Editing a Minibinder Against an Immunity Protein 30 Domain-Containing Protein

The target is an Immunity protein 30 domain-containing protein from Morganellaceae.

Target sequence: MMEKSIAVLREQLDNYIQNGYLDINSFDNPDDEAAEALTELSCTDKALCEQYCRLILESSEIGDTYLDSRCLAHLFDLNKKYSLEYVQKNVLNMSAPVLEATMEGLDMYSKTPFRTHFSTELIVNIKKRYDELASDDAIKDMLDYSYEWFERMYLIPAGLPKD

Starting binder sequence: MIEDFSEEEEEELEEEEEEEDAEEVLERLLRYFLFYMKMFESGKFGGSKDARRFLESKLSLIIIKMARLL

Computed backbone of the complex, before any changes:
Amino acid sequence: MMEKSIAVLREQLDNYIQNGYLDINSFDNPDDEAAEALTELSCTDKALCEQYCRLILESSEIGDTYLDSRCLAHLFDLNKKYSLEYVQKNVLNMSAPVLEATMEGLDMYSKTPFRTHFSTELIVNIKKRYDELASDDAIKDMLDYSYEWFERMYLIPAGLPKD
Amino acid sequence: MIEDFSEEEEEELEEEEEEEDAEEVLERLLRYFLFYMKMFESGKFGGSKDARRFLESKLSLIIIKMARLL
Repeated sequence: MMEKSIAVLREQLDNYIQNGYLDINSFDNPDDEAAEALTELSCTDKALCEQYCRLILESSEIGDTYLDSRCLAHLFDLNKKYSLEYVQKNVLNMSAPVLEATMEGLDMYSKTPFRTHFSTELIVNIKKRYDELASDDAIKDMLDYSYEWFERMYLIPAGLPKD
Repeated sequence: MIEDFSEEEEEELEEEEEEEDAEEVLERLLRYFLFYMKMFESGKFGGSKDARRFLESKLSLIIIKMARLL
């Protein structure tokens, strides 16, 4: 039950983007605090939430990969066209948390007409990136549930090799 | 540089903005929530700080996404 006003959330996120923290006196991880602020904002001002998510996700200097993953997950709900463009452009260089959000996002649309826009090239590239990342057991554990559903809903129906 | 979409493809995407079946989306979100909650409770990710950050972030976001559908 978060009750911060939109104006407070905007001020905090602007400070985070400018200075790397929402509250200089906090001992919490500032990227996690930004993620929570975005989640609060998503409940009260979706358009502003989308703007911050796109800004953070497009920057290589703002936020860690877990914050990037959170932003993409929001964007699949807030702007699926943007999210499609983003994953098409970036899939081969995604970190594990962002790839997990990508596969989950595809699953959310797997029984909708929108799924027809997830090209065979994207599906192949997701598998390729998964194979590169999953050599590390901890990363494999992070990815495998989303990958199982990606395999079931996209890779196998497309007739592509699963192994 | 967003040159992958033609005007026709952009129009098709806009026409496909029809309502998604909220019940289907909610079912998927619940499935992810239950899996990640079980992983969190079991400690299967080895209990690392990064694994806990991932799981907590995922669970929190799934709850909010489900609430937006209800």

All structures and outcomes described here are computed predictions, not measurements.

The first design makes the edits E17F+F54L in the binder, and predicted affinity is about the same. Binder E17, on the first helix, only grazes target K80, whereas the new phenylalanine rests against target Y109. On the second helix, F54 lies against target Y66, E100 and M142, and the smaller leucine keeps only Y66. The binder also shifts, bringing its V25 against target Y109. A gain at one site may offset a loss at the other. The starting binder remains the current lead.

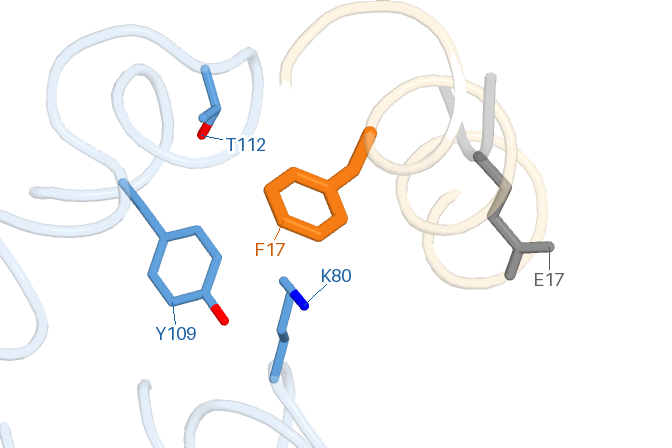
E17F near target K80, Y109 and T112, with the old binder laid onto the new pose; the old side chain is gray, the new one orange and the target residues blue. These views use one predicted model apiece and draw its polar contacts as dashes; some don't hold up in repeat predictions, and the text doesn't count them.

R31E+I64L also leaves predicted affinity essentially unchanged. Binder R31 forms a salt bridge with target D107 and leans on target Y145 and W149. Glutamate loses the bridge and only skims the two rings, while binder R28 and Y32 pick up contact with W149, perhaps in compensation. At position 64, leucine trades isoleucine's packing against target T39 for glancing contacts. Neither edit is kept.

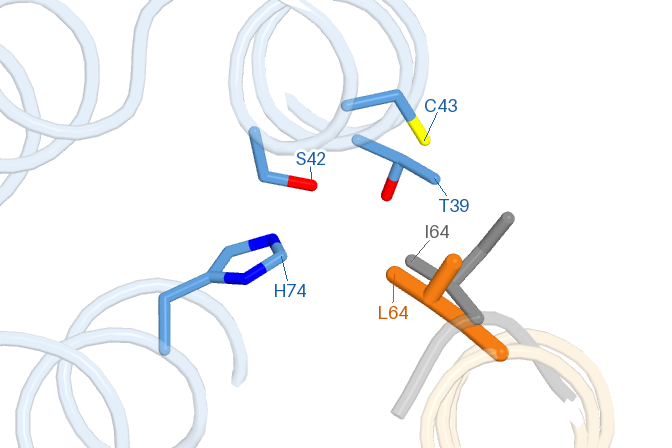
I64L beside target T39, S42, C43 and H74.

F54L on its own is expected to reduce affinity. The binder can no longer be placed reliably on the target, so any explanation must come from the old contacts. The broad ring of F54 spans target Y66, E100 and M142, and leucine probably cannot fill the same space. This suggests that E17F makes up for a real cost in the first design. The current lead keeps F54.

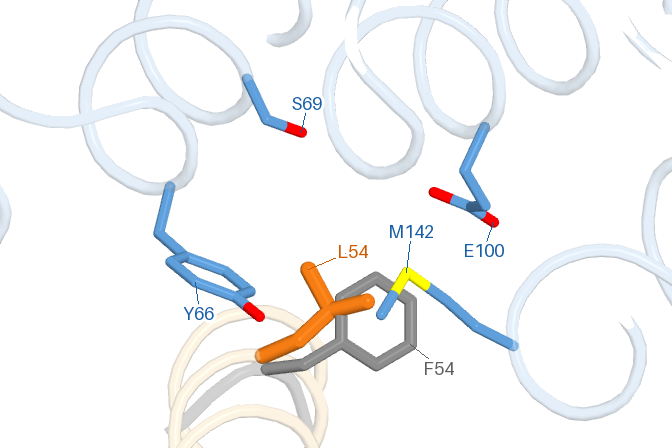
F54L among target Y66, S69, E100 and M142.

With L61V+K65M, predicted affinity is lower, and no dependable model of the complex emerges. In the current lead, L61 rests on target R70, while K65 forms a salt bridge with target D77 and a hydrogen bond to the backbone of target A73. Valine has less reach than leucine, and methionine lacks the charged amino group behind both polar interactions. Either loss could be responsible, and both edits are dropped.

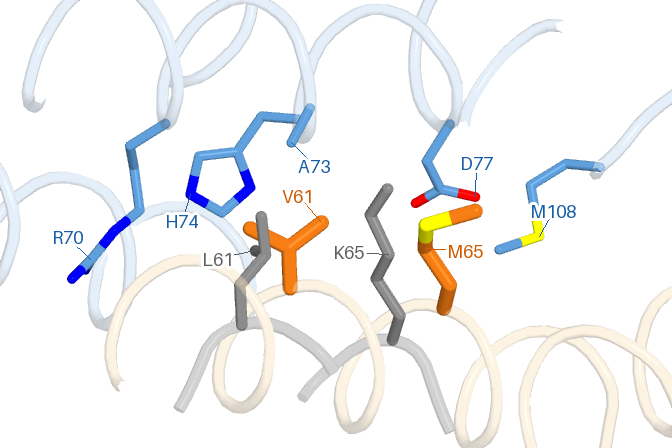
L61V+K65M with target R70, A73, H74, D77 and M108.

The next design, F45W, makes no appreciable difference to predicted affinity. Binder F45 sits in the loop between the helices and contacts target D141 and M142. Tryptophan meets the same residues, so its larger ring appears to find nothing more to hold. The current lead stands.

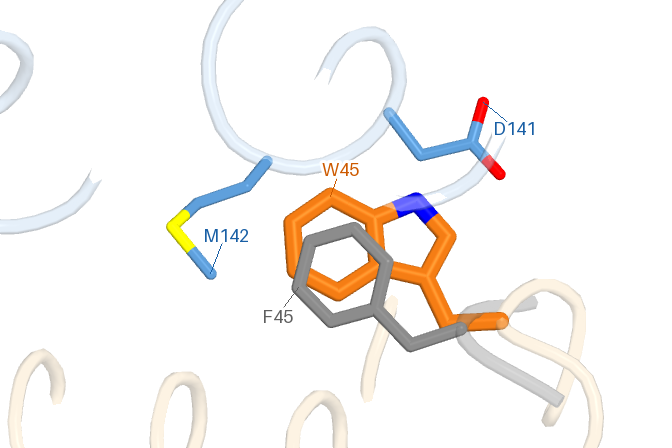
F45W next to target D141 and M142.

For L61W, expected affinity is level with the current lead. Leucine contacts target R70, and tryptophan extends across target A73 and H74 as well. Binder R68 gains a hydrogen bond to H74, but binder K65 loses its bond to the backbone of A73. The site evidently has room for a large ring, though the gains and losses may cancel. The edit is not carried forward.

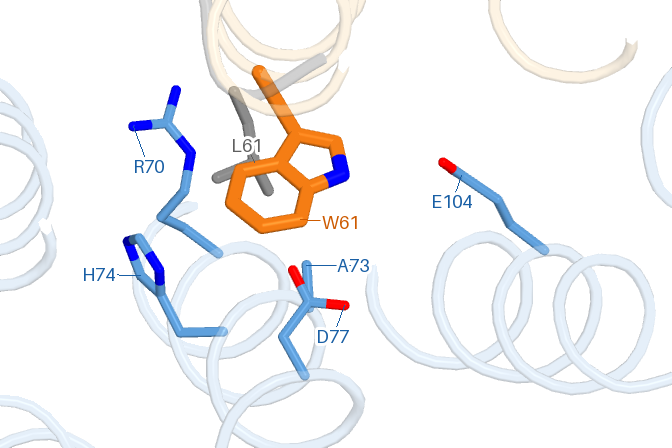
L61W with target R70, A73, H74, D77 and E104.

Y36K+D50R is expected to reduce affinity sharply, and the binding geometry becomes uncertain. In the current lead, Y36 on the first helix forms hydrogen bonds to target E100 and S146, and D50 on the second lies against target Y66. Added positive charge might seem to suit a target with so many acidic residues, but a flexible lysine is a poor copy of a hydroxyl held on a rigid ring, and arginine changes both size and charge at position 50. The design does not separate these effects, and the pair is discarded.

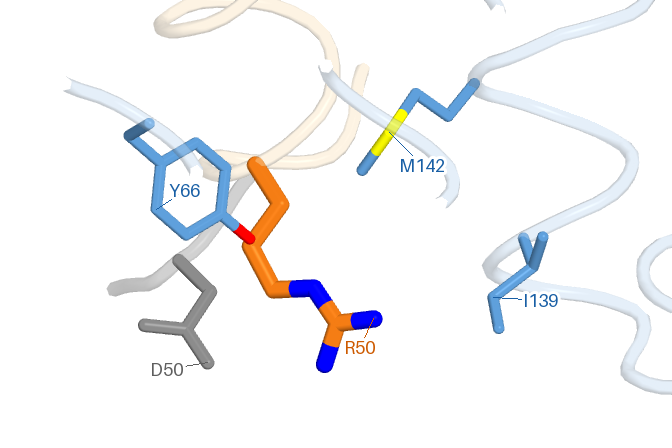
D50R near target Y66, I139 and M142, with the variant laid onto the earlier design's pose.

Predicted affinity holds steady with E10D. Binder E10, early in the first helix, only brushes target K81, and the shorter aspartate has no consistent partner. Keeping the charge at so peripheral a site probably changes little, and the current lead stays as it is.

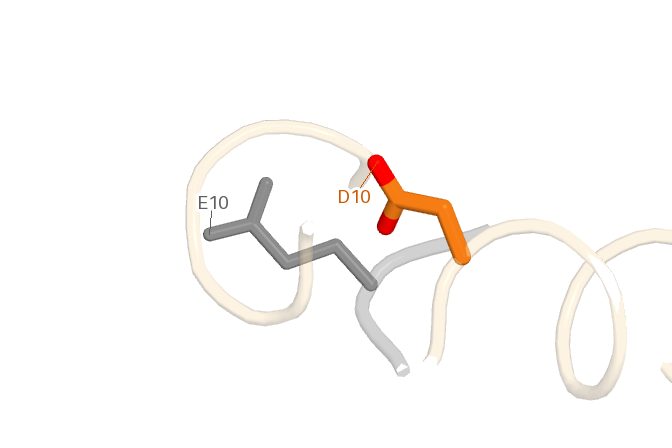
E10D, with the old binder laid onto the new pose and no target residue close enough to draw.

F5Y is likewise neutral for predicted affinity. Neither ring makes lasting contact with the target from this end of the first helix, so the added hydroxyl has no evident partner there. The edit is set aside.

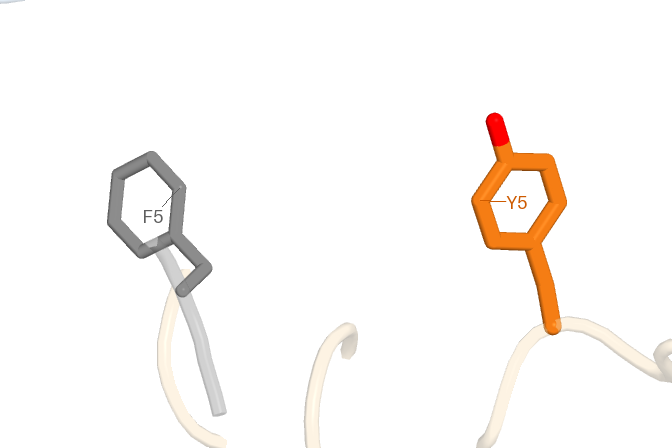
F5Y, with the old binder laid onto the new pose and no target residue within drawing range.

E20D is not expected to alter affinity. It shortens an acidic side chain on the first helix that has no stable contact with the target before or after the edit. The current lead retains E20.

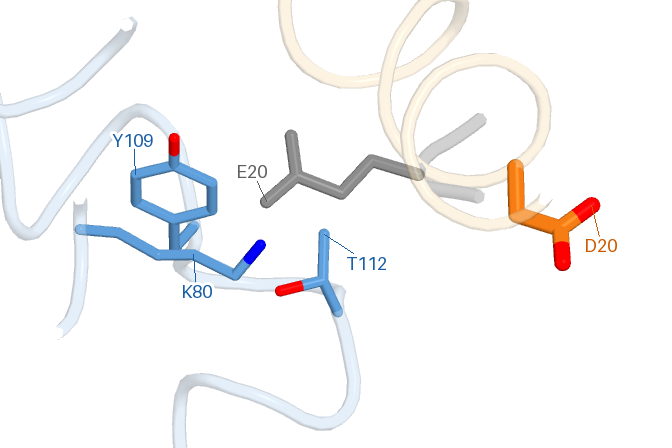
E20D with target K80, Y109 and T112.

With Y36H, predicted affinity is far lower, and the binder has no well-defined placement. Histidine is aromatic and can form hydrogen bonds, but it is shorter than tyrosine and probably cannot put a polar atom where the hydroxyl meets target E100 and S146. This single edit shows that position 36 is sensitive. Losing tyrosine could therefore also explain the result for Y36K+D50R, although the effect of D50R remains unknown. Y36 stays.

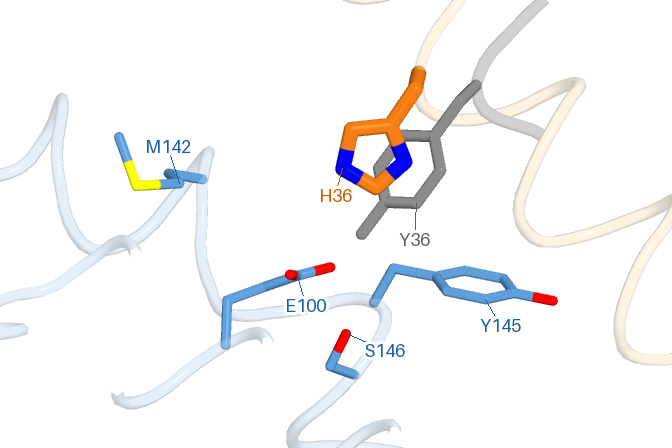
Y36H among target E100, M142, Y145 and S146.

The design carrying F45Y has about the same predicted affinity as the current lead. Phenylalanine touches target D141 and M142, whereas tyrosine holds no steady contact. Together with F45W, this suggests that the loop contact contributes little, at least among aromatic residues. The edit is not adopted.

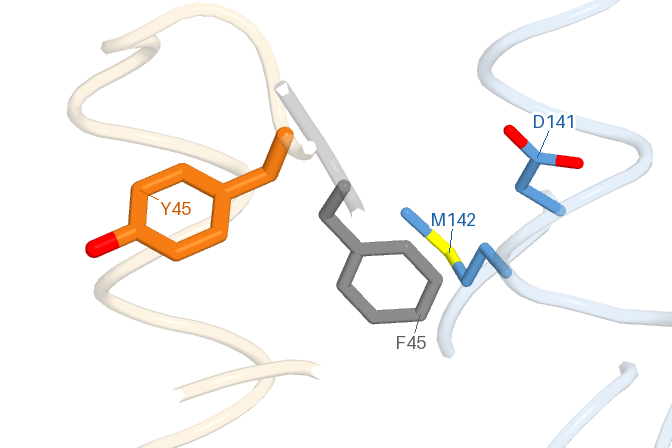
F45Y next to target D141 and M142.

F35Y is expected to enhance affinity. Binder residue 35, on the first helix, lies against target Y145 both before and after the edit, so the contacts do not explain the gain. One possibility is that tyrosine preserves the ring packing while its hydroxyl suits partly exposed, polar surroundings. This design becomes the current lead, and later designs inherit Y35.

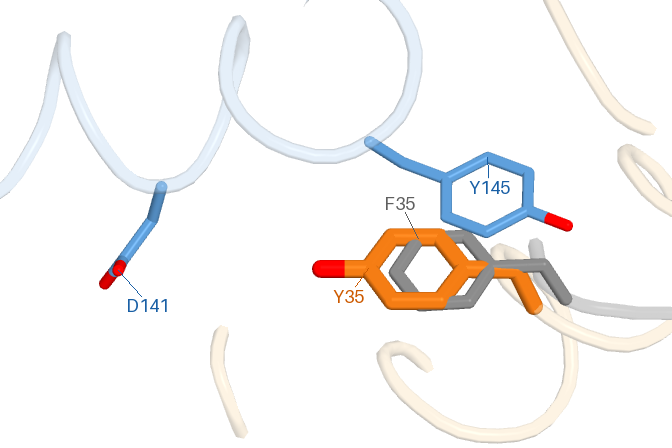
F35Y beside target D141 and Y145.

Adding L61I raises predicted affinity further. Where leucine contacts only target R70, isoleucine contacts both R70 and H74. Neighbors on the second helix gain packing too: binder K58 against target E100, binder I64 against target C43, and binder K65 against target A73. A backbone hydrogen bond between binder S57 and target R70 is lost.

Isoleucine is the same size as leucine but branches closer to the backbone, which may let the helix seat more snugly. Reaching H74 cannot be the whole reason, since tryptophan does so without benefit. Valine shares the branching but is shorter, and it appears only alongside K65M. The current lead now carries F35Y+L61I.

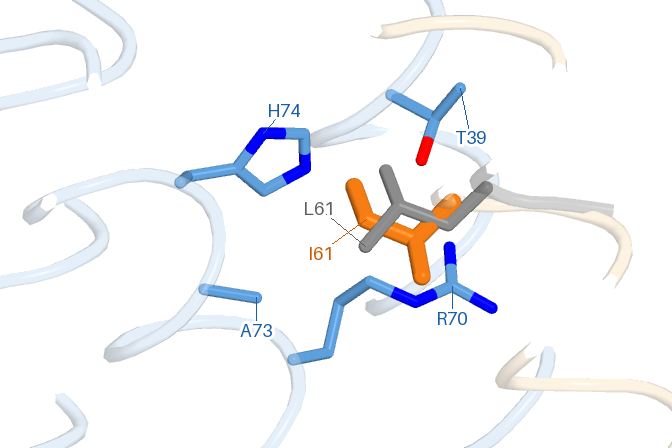
L61I with target T39, R70, A73 and H74.

Predicted affinity is higher with R31L+R68N. Leucine at binder position 31 gives up the salt bridge to target D107 but keeps contact with target W149, whose ring suits a nonpolar neighbor. Binder R28 and Y32 now also lie against W149, and binder D50 against target Y66. Near the end of the second helix, R68 has hydrogen bonds to target S42 and H74 and a salt bridge to target D77, while asparagine merely grazes target K46.

Better packing around W149 is a plausible cause, but R28 and Y32 make similar gains in R31E+I64L with no net benefit, so leucine's own contact or the change at position 68 may matter. Neither edit can be credited alone. Both pass into the current lead.

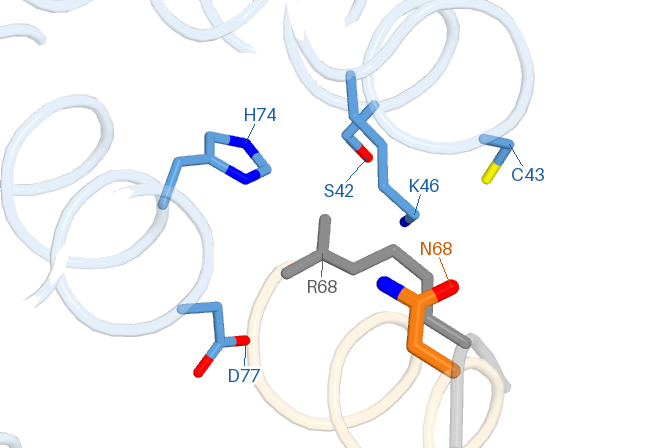
R68N near target S42, C43, K46, H74 and D77.

R28H+L31M lowers predicted affinity. Binder R28, on the first helix, lies along target D107, M108 and W149 and forms a salt bridge with D107. Histidine keeps contact with M108 and W149 but offers D107 only a hydrogen bond. Methionine at position 31 still meets W149 and adds a backbone hydrogen bond with target Y145. The lost salt bridge seems the likelier cause, and the current lead is retained.

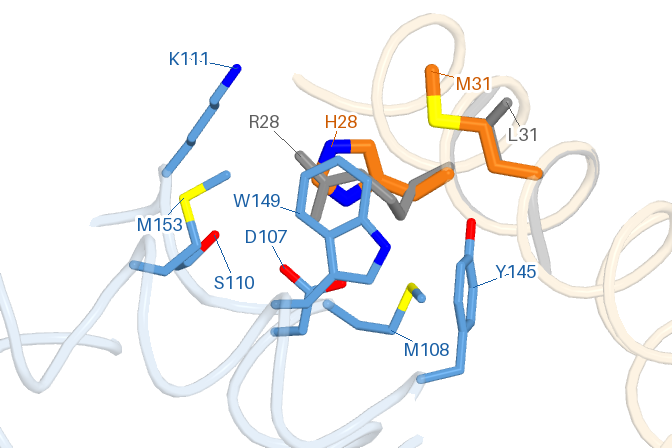
R28H+L31M with target D107, M108, S110, K111, Y145, W149 and M153.

R28H alone is also expected to reduce affinity. Again a hydrogen bond replaces the salt bridge to target D107. Elsewhere, binder Y32 loses contact with target S146 and binder S60 loses a hydrogen bond to target E36, although binder I61 gains contact with target A73. The drop therefore does not require L31M. Arginine's length and charge appear to serve better than a short, mostly neutral histidine, even with the positive target K111 nearby. R28 stays.

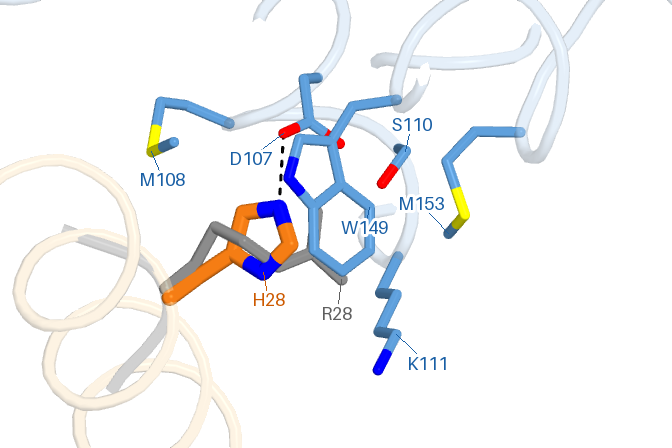
R28H with target D107, M108, S110, K111, W149 and M153.

I2M leaves expected affinity where it is. Binder residue 2 lies in the loop at the start of the chain, where neither isoleucine nor methionine engages the target consistently. The edit is not kept.

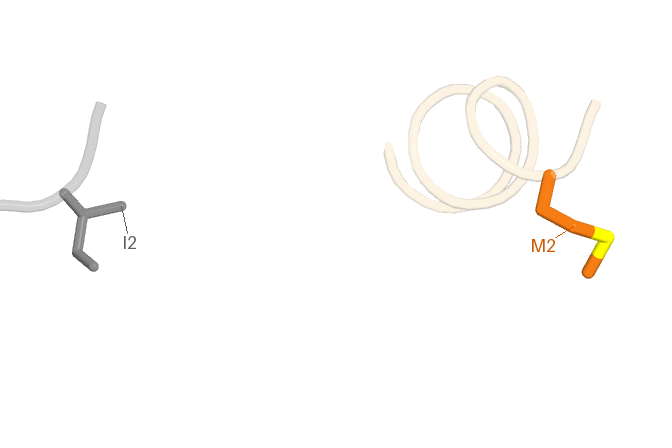
I2M, with the old binder laid onto the new pose and no target residue near enough to show.

The best design overall carries R31L+F35Y+L61I+R68N. Its predicted affinity is far higher than that of the starting binder, and its interface is modelled with confidence.

Final binder sequence: MIEDFSEEEEEELEEEEEEEDAEEVLERLLLYFLYYMKMFESGKFGGSKDARRFLESKLSIIIIKMANLL

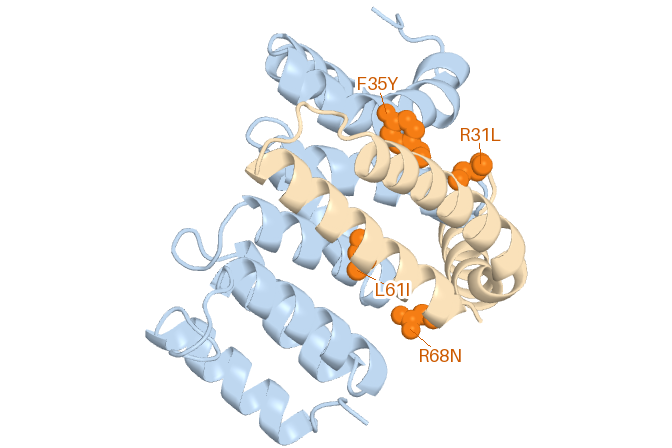
The whole final complex, with the target pale blue, the binder pale orange and the side chains that differ from the start as orange spheres.

The predictions favor a binder whose two helices combine aromatic packing with well-placed positive charges. On the first helix, they favor arginine at 28 to pair with target D107, tyrosine at 35 against target Y145, and above all tyrosine at 36 to form a hydrogen bond with target E100. Leucine at 31, against target W149, is favored together with asparagine at 68. On the second helix, they favor phenylalanine at 54 across target Y66, E100 and M142, and isoleucine at 61 against target R70 and H74.

Other positions carry the modelled interface without having been edited alone. Binder Y32 lies among target E104, D107, M108, Y145, S146 and W149. Salt bridges join binder R53 to target D32 and D64, binder K58 to target E100 and E104, and binder K65 to target D77.

The predictions argue against histidine at binder position 28 or 36, F54L on its own, and the pairs L61V+K65M and Y36K+D50R. They offer no reward for conservative edits at positions 2, 5, 10 and 20, or for larger rings at 45 and 61. Against this target, a side chain's shape and reach appear to matter more than added bulk or the sheer number of salt bridges.